# Changes to a minibinder against InaD with the kon-tiki peptide

The target was the Drosophila melanogaster Inactivation-no-after-potential D protein (InaD), joined to a kon-tiki peptide.

Target sequence: LEKFNVDLMKKAGKELGLSLSPNEIGCTIADLIQGQYPEIDSKLQRGDIITKFNGDALEGLPFQVCYALFKGANGKVSMEVTRPKPGSGGSGSLVPRLLRRNQYWV

Starting minibinder sequence: SFFLKKKARKKLKKVKKLAKKTKFPEREVKILTAYANNIFNYADDVMAAREKGGGHEEEEEEEEEVEEQLEVVLEVLESFLEELEEAAKNQ

This is the structural model for those sequences.
């Protein structure tokens, strides 16, 4: 496991470009859109697990609360991230069905 | 759009009321409240711009976005209410 931080300034109206999937230790990045923030583009990838957001531990939080935490933030964003070993692939969707085909982007 | 906002505010009040009654930890309620208020403020901004400009295509797109965001707020609040009701049963 590799741990690192990502820090950035989130602009109002500009999403982080992350689709999140919760699990026991945090929120896994299920998908991401490049081009929004250089800090994200350069450091984050699919499969990374965000374990803290602005000092709030994400362990054990329901998806709707994690989603609200990300969506309620503007300005300074600090994320603690854990990167699983290659090949340990945590596949499988843990995203609660909020509604049909939409992924929930933060 | 203002109907959805009223509905969402009403749901948020239910969340706060039940959380207080059951002494649910404040952390999650505060997170939900901050999120909902951000969307309510966005909705207010869009409504204010409509009164000022009126009829622009850009404003119609923002109104549709506001409605979509408020629907998500409702889904989030309803999902959280289920969690509160479940916690109350386990006391």
């Amino acid at each position: 496991l590799e741990k690192f931080n990502v820090d950035l300034m989130k602009k109002a109206g500009k999403e982080l470009g992350l689709s999140l999937s919760p699990n026991e230790i945090g929120c896994t990045i299920a998908d991401l859109i490049q081009g929004q923030y250089p800090e994200i583009d350069s450091k984050l990838q699919r499969g990374d697990i965000i374990t803290k957001f602005n000092g709030d531990a994400l362990e054990g939080l329901p998806f709707q609360v994690c989603y609200a935490l990300f969506k309620g933030a503007n300005g300074k964003v600090s994320m603690e991230v854990t990167r699983p070993k290659p090949g340990s692939g945590g596949s499988g969707s843990l995203v609660p069905r909020l509604l049909r085909r939409n992924q929930y982007w933060v | 759009s203002f109907f959805l906002k009223k509905k969402a505010r009403k749901k948020l009040k239910k969340v706060k009321k039940l959380a207080k009654k059951t002494k649910f930890p404040e952390r999650e309620v505060k997170i939900l409240t901050a999120y909902a208020n951000n969307i309510f403020n966005y909705a207010d901004d869009v409504m204010a711009a409509r009164e000022k400009g009126g009829g622009h295509e850009e404003e119609e797109e923002e109104e549709e976005e506001v409605e979509e965001q408020l629907e998500v707020v409702l889904e989030v609040l309803e999902s959280f209410l289920e969690e509160l009701e479940e916690a109350a049963k386990n006391q």

All structures and outcomes below came from computational prediction, not measurement, and real binding may differ.

## 1. Arg27Ser and Leu32Lys

Both changes lay in binder helix 2. Arg27 formed a salt bridge with target Asp56, hydrogen-bonded to the backbone of target Ala57 and rested on target Leu61, while Leu32 only grazed target Gln64 and Ala68. Predicted affinity fell sharply, and the starting sequence remained the working design. The mutant could not be placed reliably on the target. Losing the salt bridge, adding a charge at position 32, or both could have been responsible.

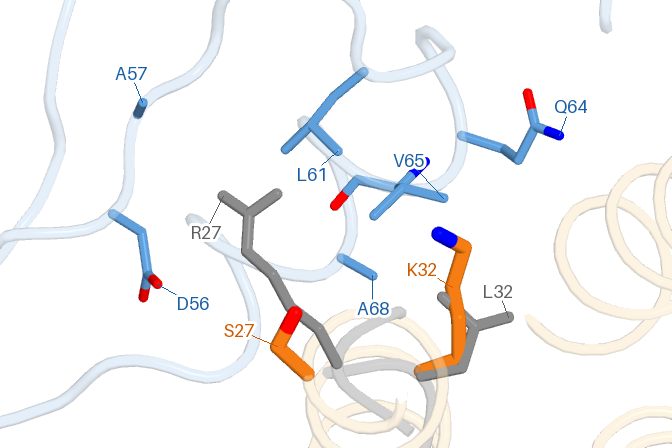
Arg27Ser and Leu32Lys laid onto the earlier pose, with old side chains in gray, new ones in orange and target residues, including Asp56, Leu61, Gln64 and Ala68, in blue. The close-ups each come from a single predicted structure, whose polar contacts are dashed; the text follows the consensus of the predictions, so the two can differ.

## 2. Leu32Trp

Binder Leu32, at the fringe of target Gln64 and Ala68, became tryptophan. This was predicted to be very harmful. No dependable binding arrangement emerged, perhaps because the space beside the target helix was too narrow for an indole ring.

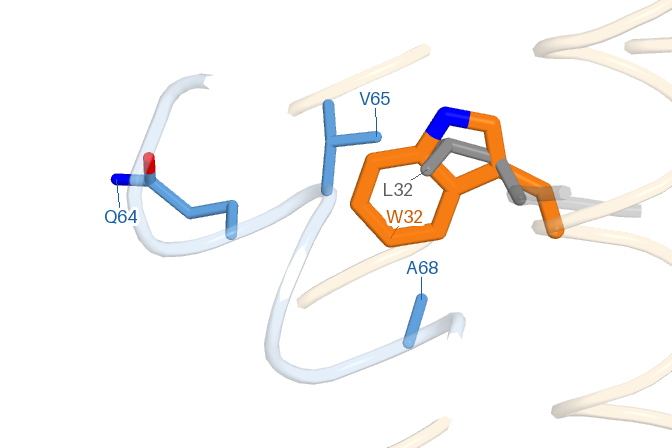
Leu32Trp beside target Gln64, Val65 and Ala68.

## 3. Arg27Val

Valine replaced the binder arginine that reached target Asp56, Ala57 and Leu61. A large fall in predicted affinity followed. Val27 made no lasting contact with the target, suggesting that a short, uncharged side chain could not substitute for the pairing with target Asp56.

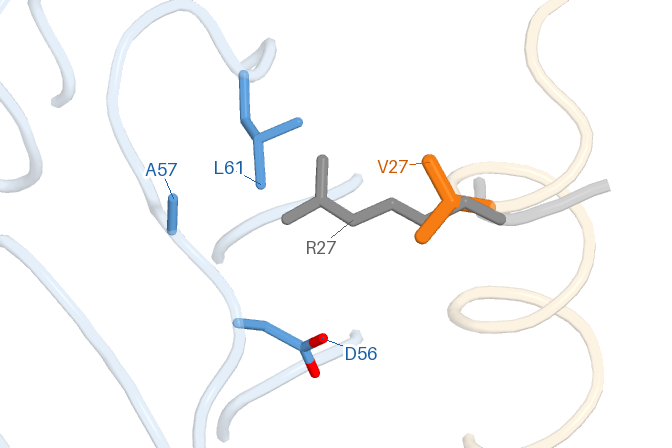
Arg27Val with target Asp56, Ala57 and Leu61.

## 4. Ser79His

In binder helix 3, Ser79 lay against target Gln64 and hydrogen-bonded to it. With histidine there, predicted affinity fell. His79 still touched that glutamine, but the hydrogen bond now came from the binder's backbone. The small serine hydroxyl probably suited this partner better than a ring did.

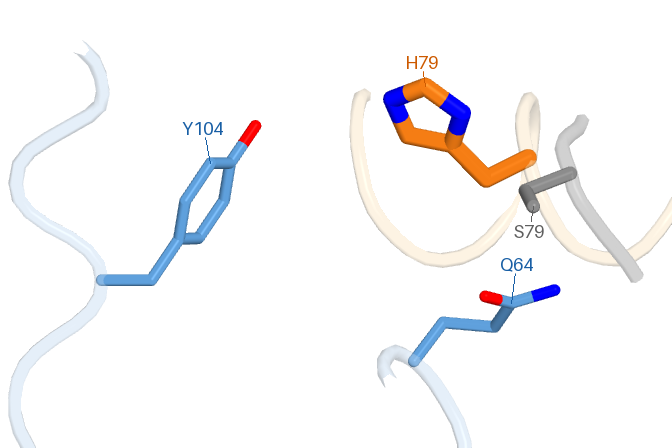
Ser79His near target Gln64 and Tyr104.

## 5. Ile31Asp

Ile31, in binder helix 2, sat on target Val65, Ala68 and Leu69. Exchanging it for aspartate was predicted to be severely harmful. The mutant had no convincing bound position, plausibly because a carboxylate would have to shed water against this nonpolar patch with little in return.

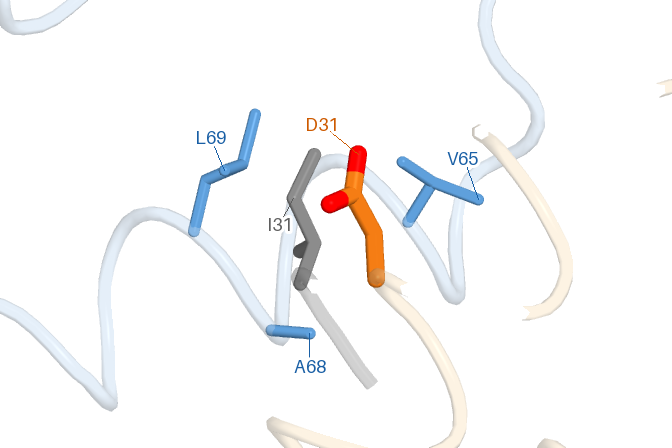
Ile31Asp facing target Val65, Ala68 and Leu69.

## 6. Arg27Lys

Lysine took the place of binder Arg27, which paired with target Asp56 and also contacted target Ala57 and Leu61. Predicted affinity rose, and the mutant became the working design.

Lys27 kept only the salt bridge. Binder Leu32 settled against target Gln64, and binder Phe80 moved from target Val65 to Pro62 and Gln64, while binder Asn38 and Val72 let go of target Gly72 and Tyr104, respectively. The positive charge seemed to be what mattered, and lysine may have supplied it while letting the helices sit more favorably.

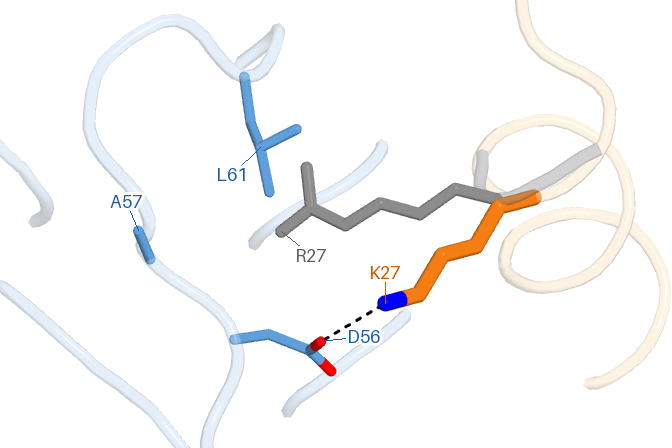
Arg27Lys with target Asp56, Ala57 and Leu61.

## 7. Glu71Arg

This change reversed the charge of Glu71, a residue of binder helix 3 that just brushed target Arg101. It was predicted to be harmless but brought no gain, and was not kept. Arg71 found no stable partner on the target. Binder Glu75 lost its salt bridge to target Arg101, and binder Val72 shifted from that arginine to target Tyr104. Position 71 appeared to be peripheral.

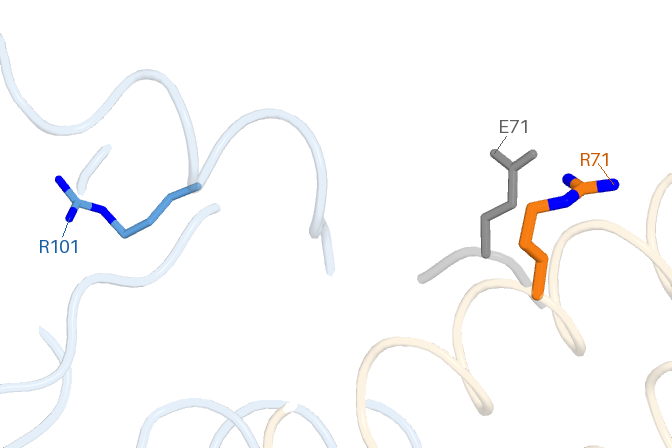
Glu71Arg near target Arg101.

## 8. Val72Gln

Val72, in binder helix 3, leaned on target Tyr67 and Arg101. Predicted affinity fell when it became glutamine. Gln72 touched target Tyr67 and Tyr104, and binder Glu75 gained a hydrogen bond to target Asn102, but binder Ser79 and Glu82 parted from target Leu99 and Leu98. A longer, polar side chain may have fitted less well beside the tyrosines and displaced the target's C-terminal tail.

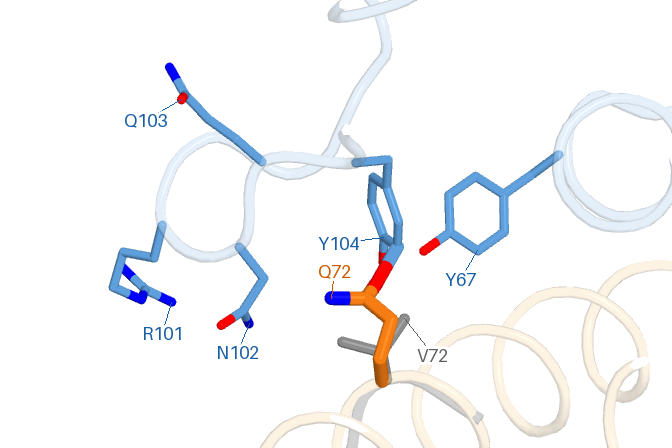
Val72Gln among target Tyr67, Arg101, Asn102 and Tyr104.

## 9. Ser79Gln

In the working design, Ser79 hydrogen-bonded to target Gln64 and touched target Leu99. Glutamine here was predicted to be very harmful. It lost both interactions and met target Leu98 instead. Binder Glu28, Leu32 and Phe80 also lost packing, and binder Glu65 came near the like-charged target Glu15. The extra length probably pushed the wider interface out of register.

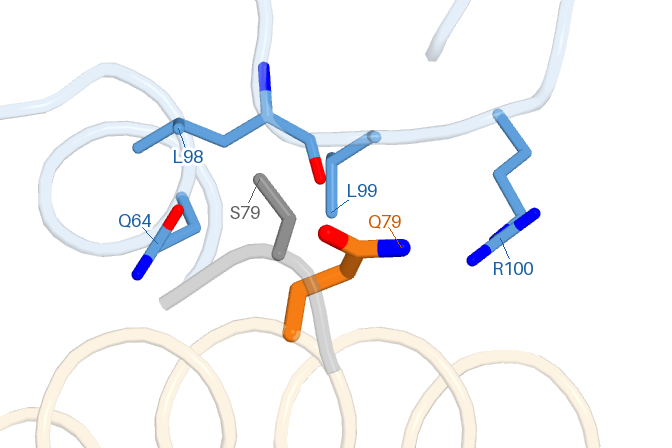
Ser79Gln with target Gln64, Leu98, Leu99 and Arg100.

## 10. Ile31Tyr

Tyrosine replaced binder Ile31 over target Val65, Ala68 and Leu69. Predicted affinity fell steeply. Tyr31 still met target Val65 and Leu69 and hydrogen-bonded to target Asp56, and binder Asn38 gained hydrogen bonds too. However, position 31 lost target Ala68, and binder Leu32 lifted off target Gln64 and Val65. The new polar contacts apparently could not make up for disturbed nonpolar packing.

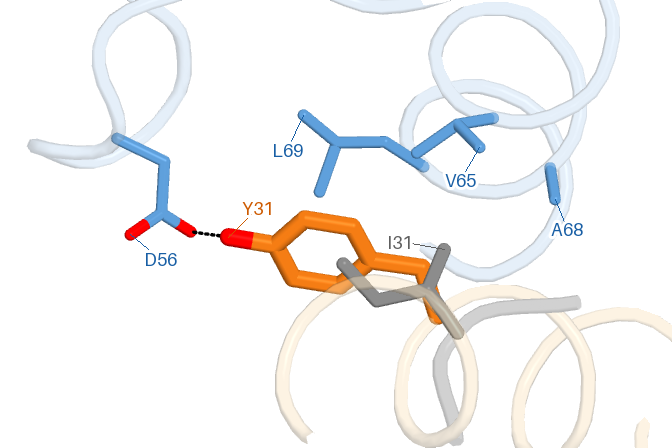
Ile31Tyr beside target Asp56, Val65, Ala68 and Leu69.

## 11. Val72Phe

Binder Val72, in contact with target Tyr67 and Arg101, became phenylalanine. The change was predicted to be strongly harmful. The complex was too uncertain to show new contacts, though a rigid ring may have been hard to accommodate where the compact valine had fitted.

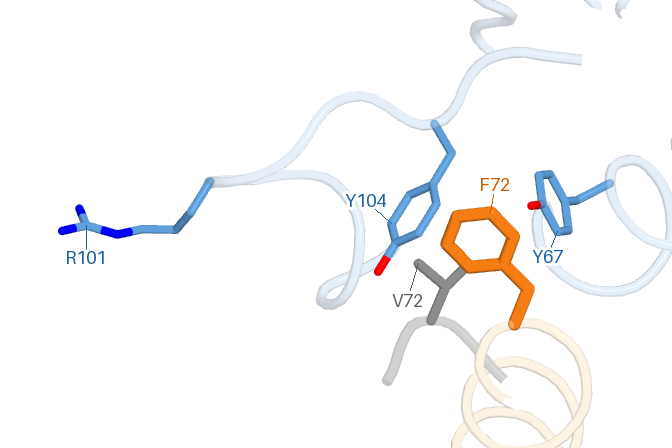
Val72Phe with target Tyr67, Arg101 and Tyr104.

## 12. Lys27Leu

This mutant carried leucine in place of Lys27, the salt-bridge partner of target Asp56. Its predicted affinity fell far below that of the working design. Leu27 scarcely reached the aspartate, and binder Leu32, Ser79 and Phe80 each lost some of their earlier packing. Together with the serine and valine results, this pointed to a need for a long, positively charged side chain.

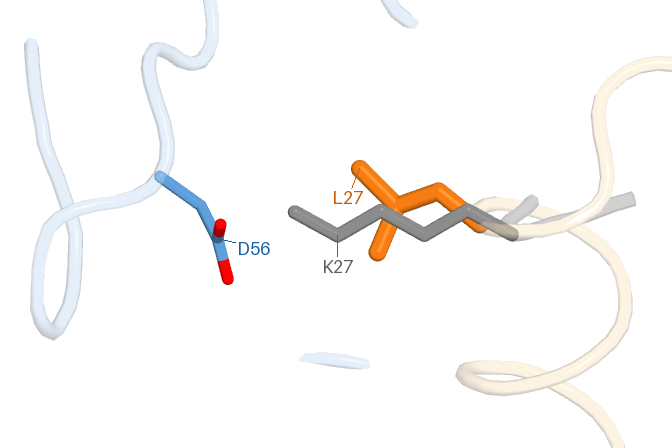
Lys27Leu opposite target Asp56.

## 13. Val76Ala

Val76, in binder helix 3, nestled against target Gln64 and Tyr67. Trimming it to alanine made predicted affinity fall sharply. No trustworthy bound structure resulted. Removing the valine's methyl groups likely left a gap in the middle of the interface.

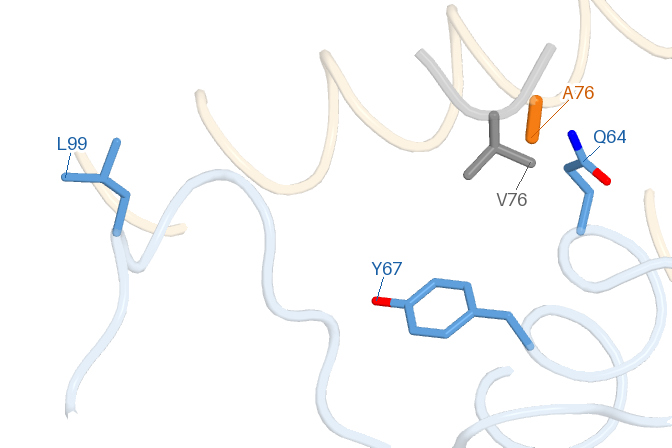
Val76Ala near target Gln64, Tyr67 and Leu99.

## 14. Val76Ile

The same binder valine, on target Gln64 and Tyr67, was lengthened to isoleucine. This was predicted to be helpful, and it joined Lys27 in the working design.

Ile76 kept the old contacts and also reached target Tyr104. Binder Val72 moved from target Arg101 to Tyr104, and binder Glu68 and Glu78 formed salt bridges with target Arg101 and Arg100, respectively. The added carbon probably filled spare room while preserving the branched shape, which may have steadied the target's tail.

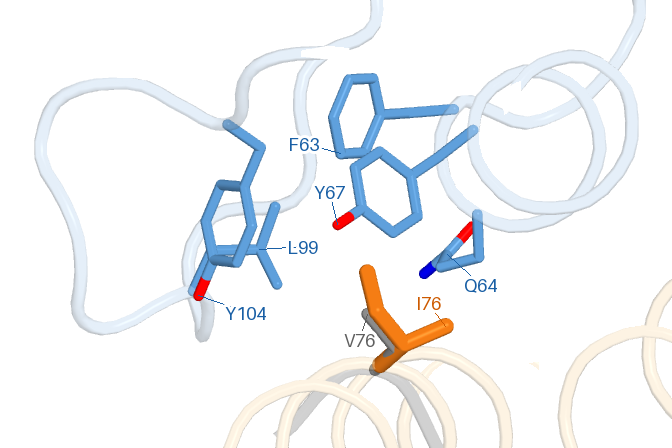
Val76Ile among target Phe63, Gln64, Tyr67, Leu99 and Tyr104.

## 15. Tyr35Trp and Glu82Phe

Tyr35, in binder helix 2, covered target Tyr67, Ala68 and Lys71, and Glu82, in binder helix 3, touched target Leu98. With both replaced, predicted affinity rose, so both changes entered the working design.

Trp35 covered the same residues as the tyrosine, and Phe82 lay along target Arg97 and Leu98. Binder Glu83 gained a salt bridge to target Arg97 and a hydrogen bond to its backbone, while binder Glu75 lost packing against target Arg101. Broader aromatic surface at either site could have helped, but neither change was tried alone.

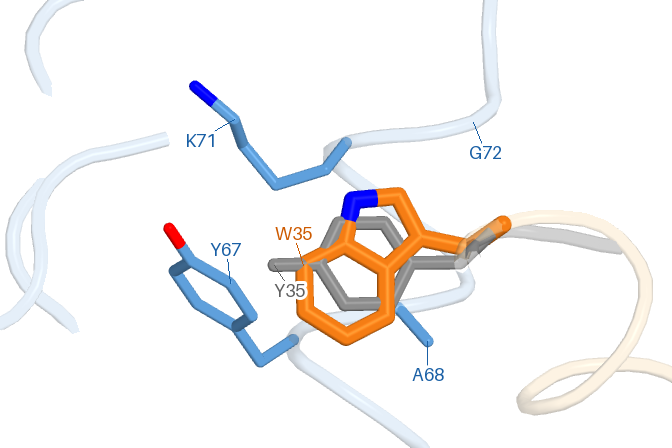
Tyr35Trp over target Tyr67, Ala68, Lys71 and Gly72.

## 16. Val72Trp

Binder Val72, now against target Tyr67 and Tyr104, was changed to tryptophan. Predicted affinity fell. Trp72 touched target Arg101 and Tyr104 but no longer Tyr67. Binder Glu75 gained a hydrogen bond to the backbone of target Arg100, whereas binder Glu68 lost its salt bridge and binder Ile76 lost target Tyr104. Like the other larger residues tried here, tryptophan seemed to disturb a site that suited valine.

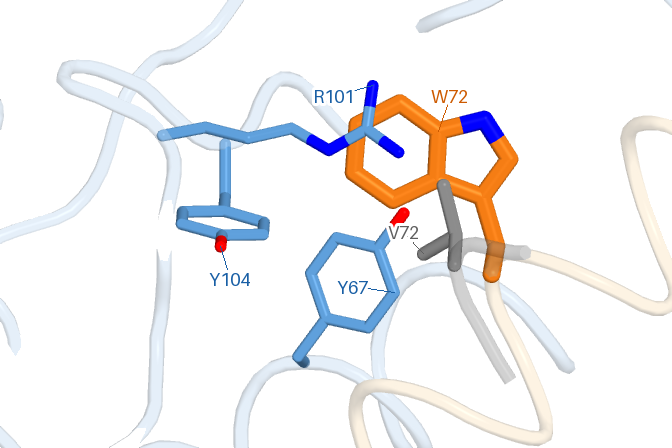
Val72Trp with target Tyr67, Arg101 and Tyr104.

## 17. Glu75Thr

Glu75, in binder helix 3, rested on target Arg100, formed a salt bridge with target Arg101 and hydrogen-bonded to target Tyr104. Threonine was predicted to be harmless, with affinity about level, and was not carried forward. Thr75 only skimmed target Leu99 and Tyr104. Binder Ile76 traded target Tyr104 for Leu99, and binder Glu68 and Phe82 lost contact with target Arg101 and Arg97. The contacts did not explain why so many losses cost so little.

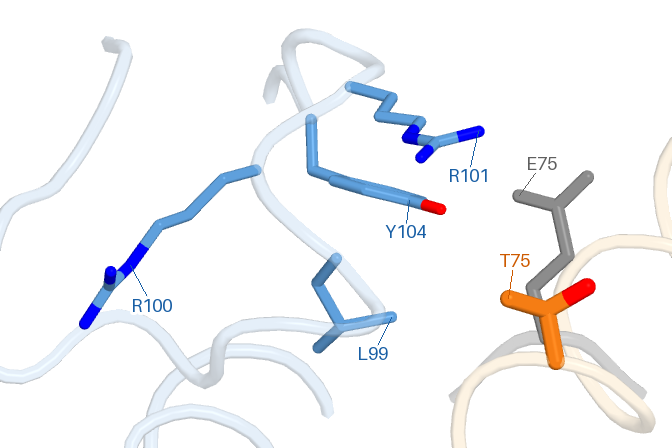
Glu75Thr near target Leu99, Arg100, Arg101 and Tyr104.

## The resulting design

The best design overall was mutant 15, which carried Arg27Lys, Tyr35Trp, Val76Ile and Glu82Phe. Its predicted affinity was far above that of the start, and its interface was modelled with confidence.

Final sequence: SFFLKKKARKKLKKVKKLAKKTKFPEKEVKILTAWANNIFNYADDVMAAREKGGGHEEEEEEEEEVEEQLEVVLEILESFLFELEEAAKNQ

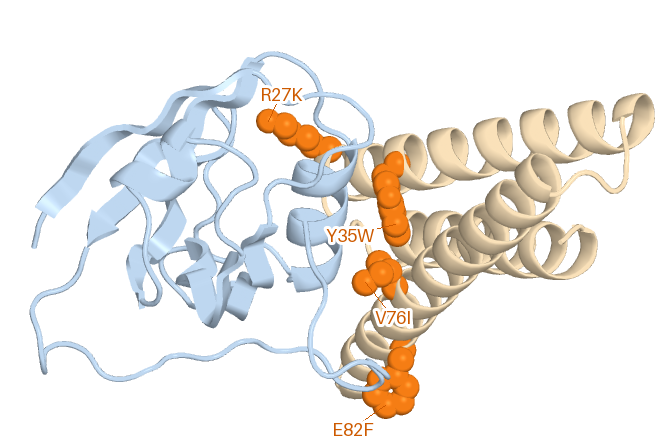
The whole final complex, with the target in pale blue, the binder in pale orange and side chains that differ from the start as orange spheres.

## What the predictions favored

The predictions favored a binder that laid closely fitted nonpolar side chains along the target helix from Gln64 to Lys71, with a salt bridge at one edge. On binder helix 2, position 27 needed a positive charge for target Asp56, with lysine ahead of arginine. Isoleucine at position 31 suited the patch formed by target Val65, Ala68 and Leu69.

On binder helix 3, the favored residues were compact and branched, with valine at 72 and isoleucine at 76 against target Tyr67 and Tyr104. A small hydrogen-bonding serine at 79 suited target Gln64. Binder Trp35 and Phe82 were favored as a pair, their separate contributions unknown. Binder positions 71 and 75 each tolerated the one replacement tried, suggesting that the salt bridges to target Arg101 mattered less than the one to target Asp56.

The changes to avoid in the binder were an uncharged residue at 27, an acid or aromatic ring at 31, tryptophan at 32, larger side chains at 72 or 79, and a smaller one at 76. New hydrogen bonds did not raise predicted affinity in mutants where a bulkier residue at 31 or 72 disrupted the existing packing.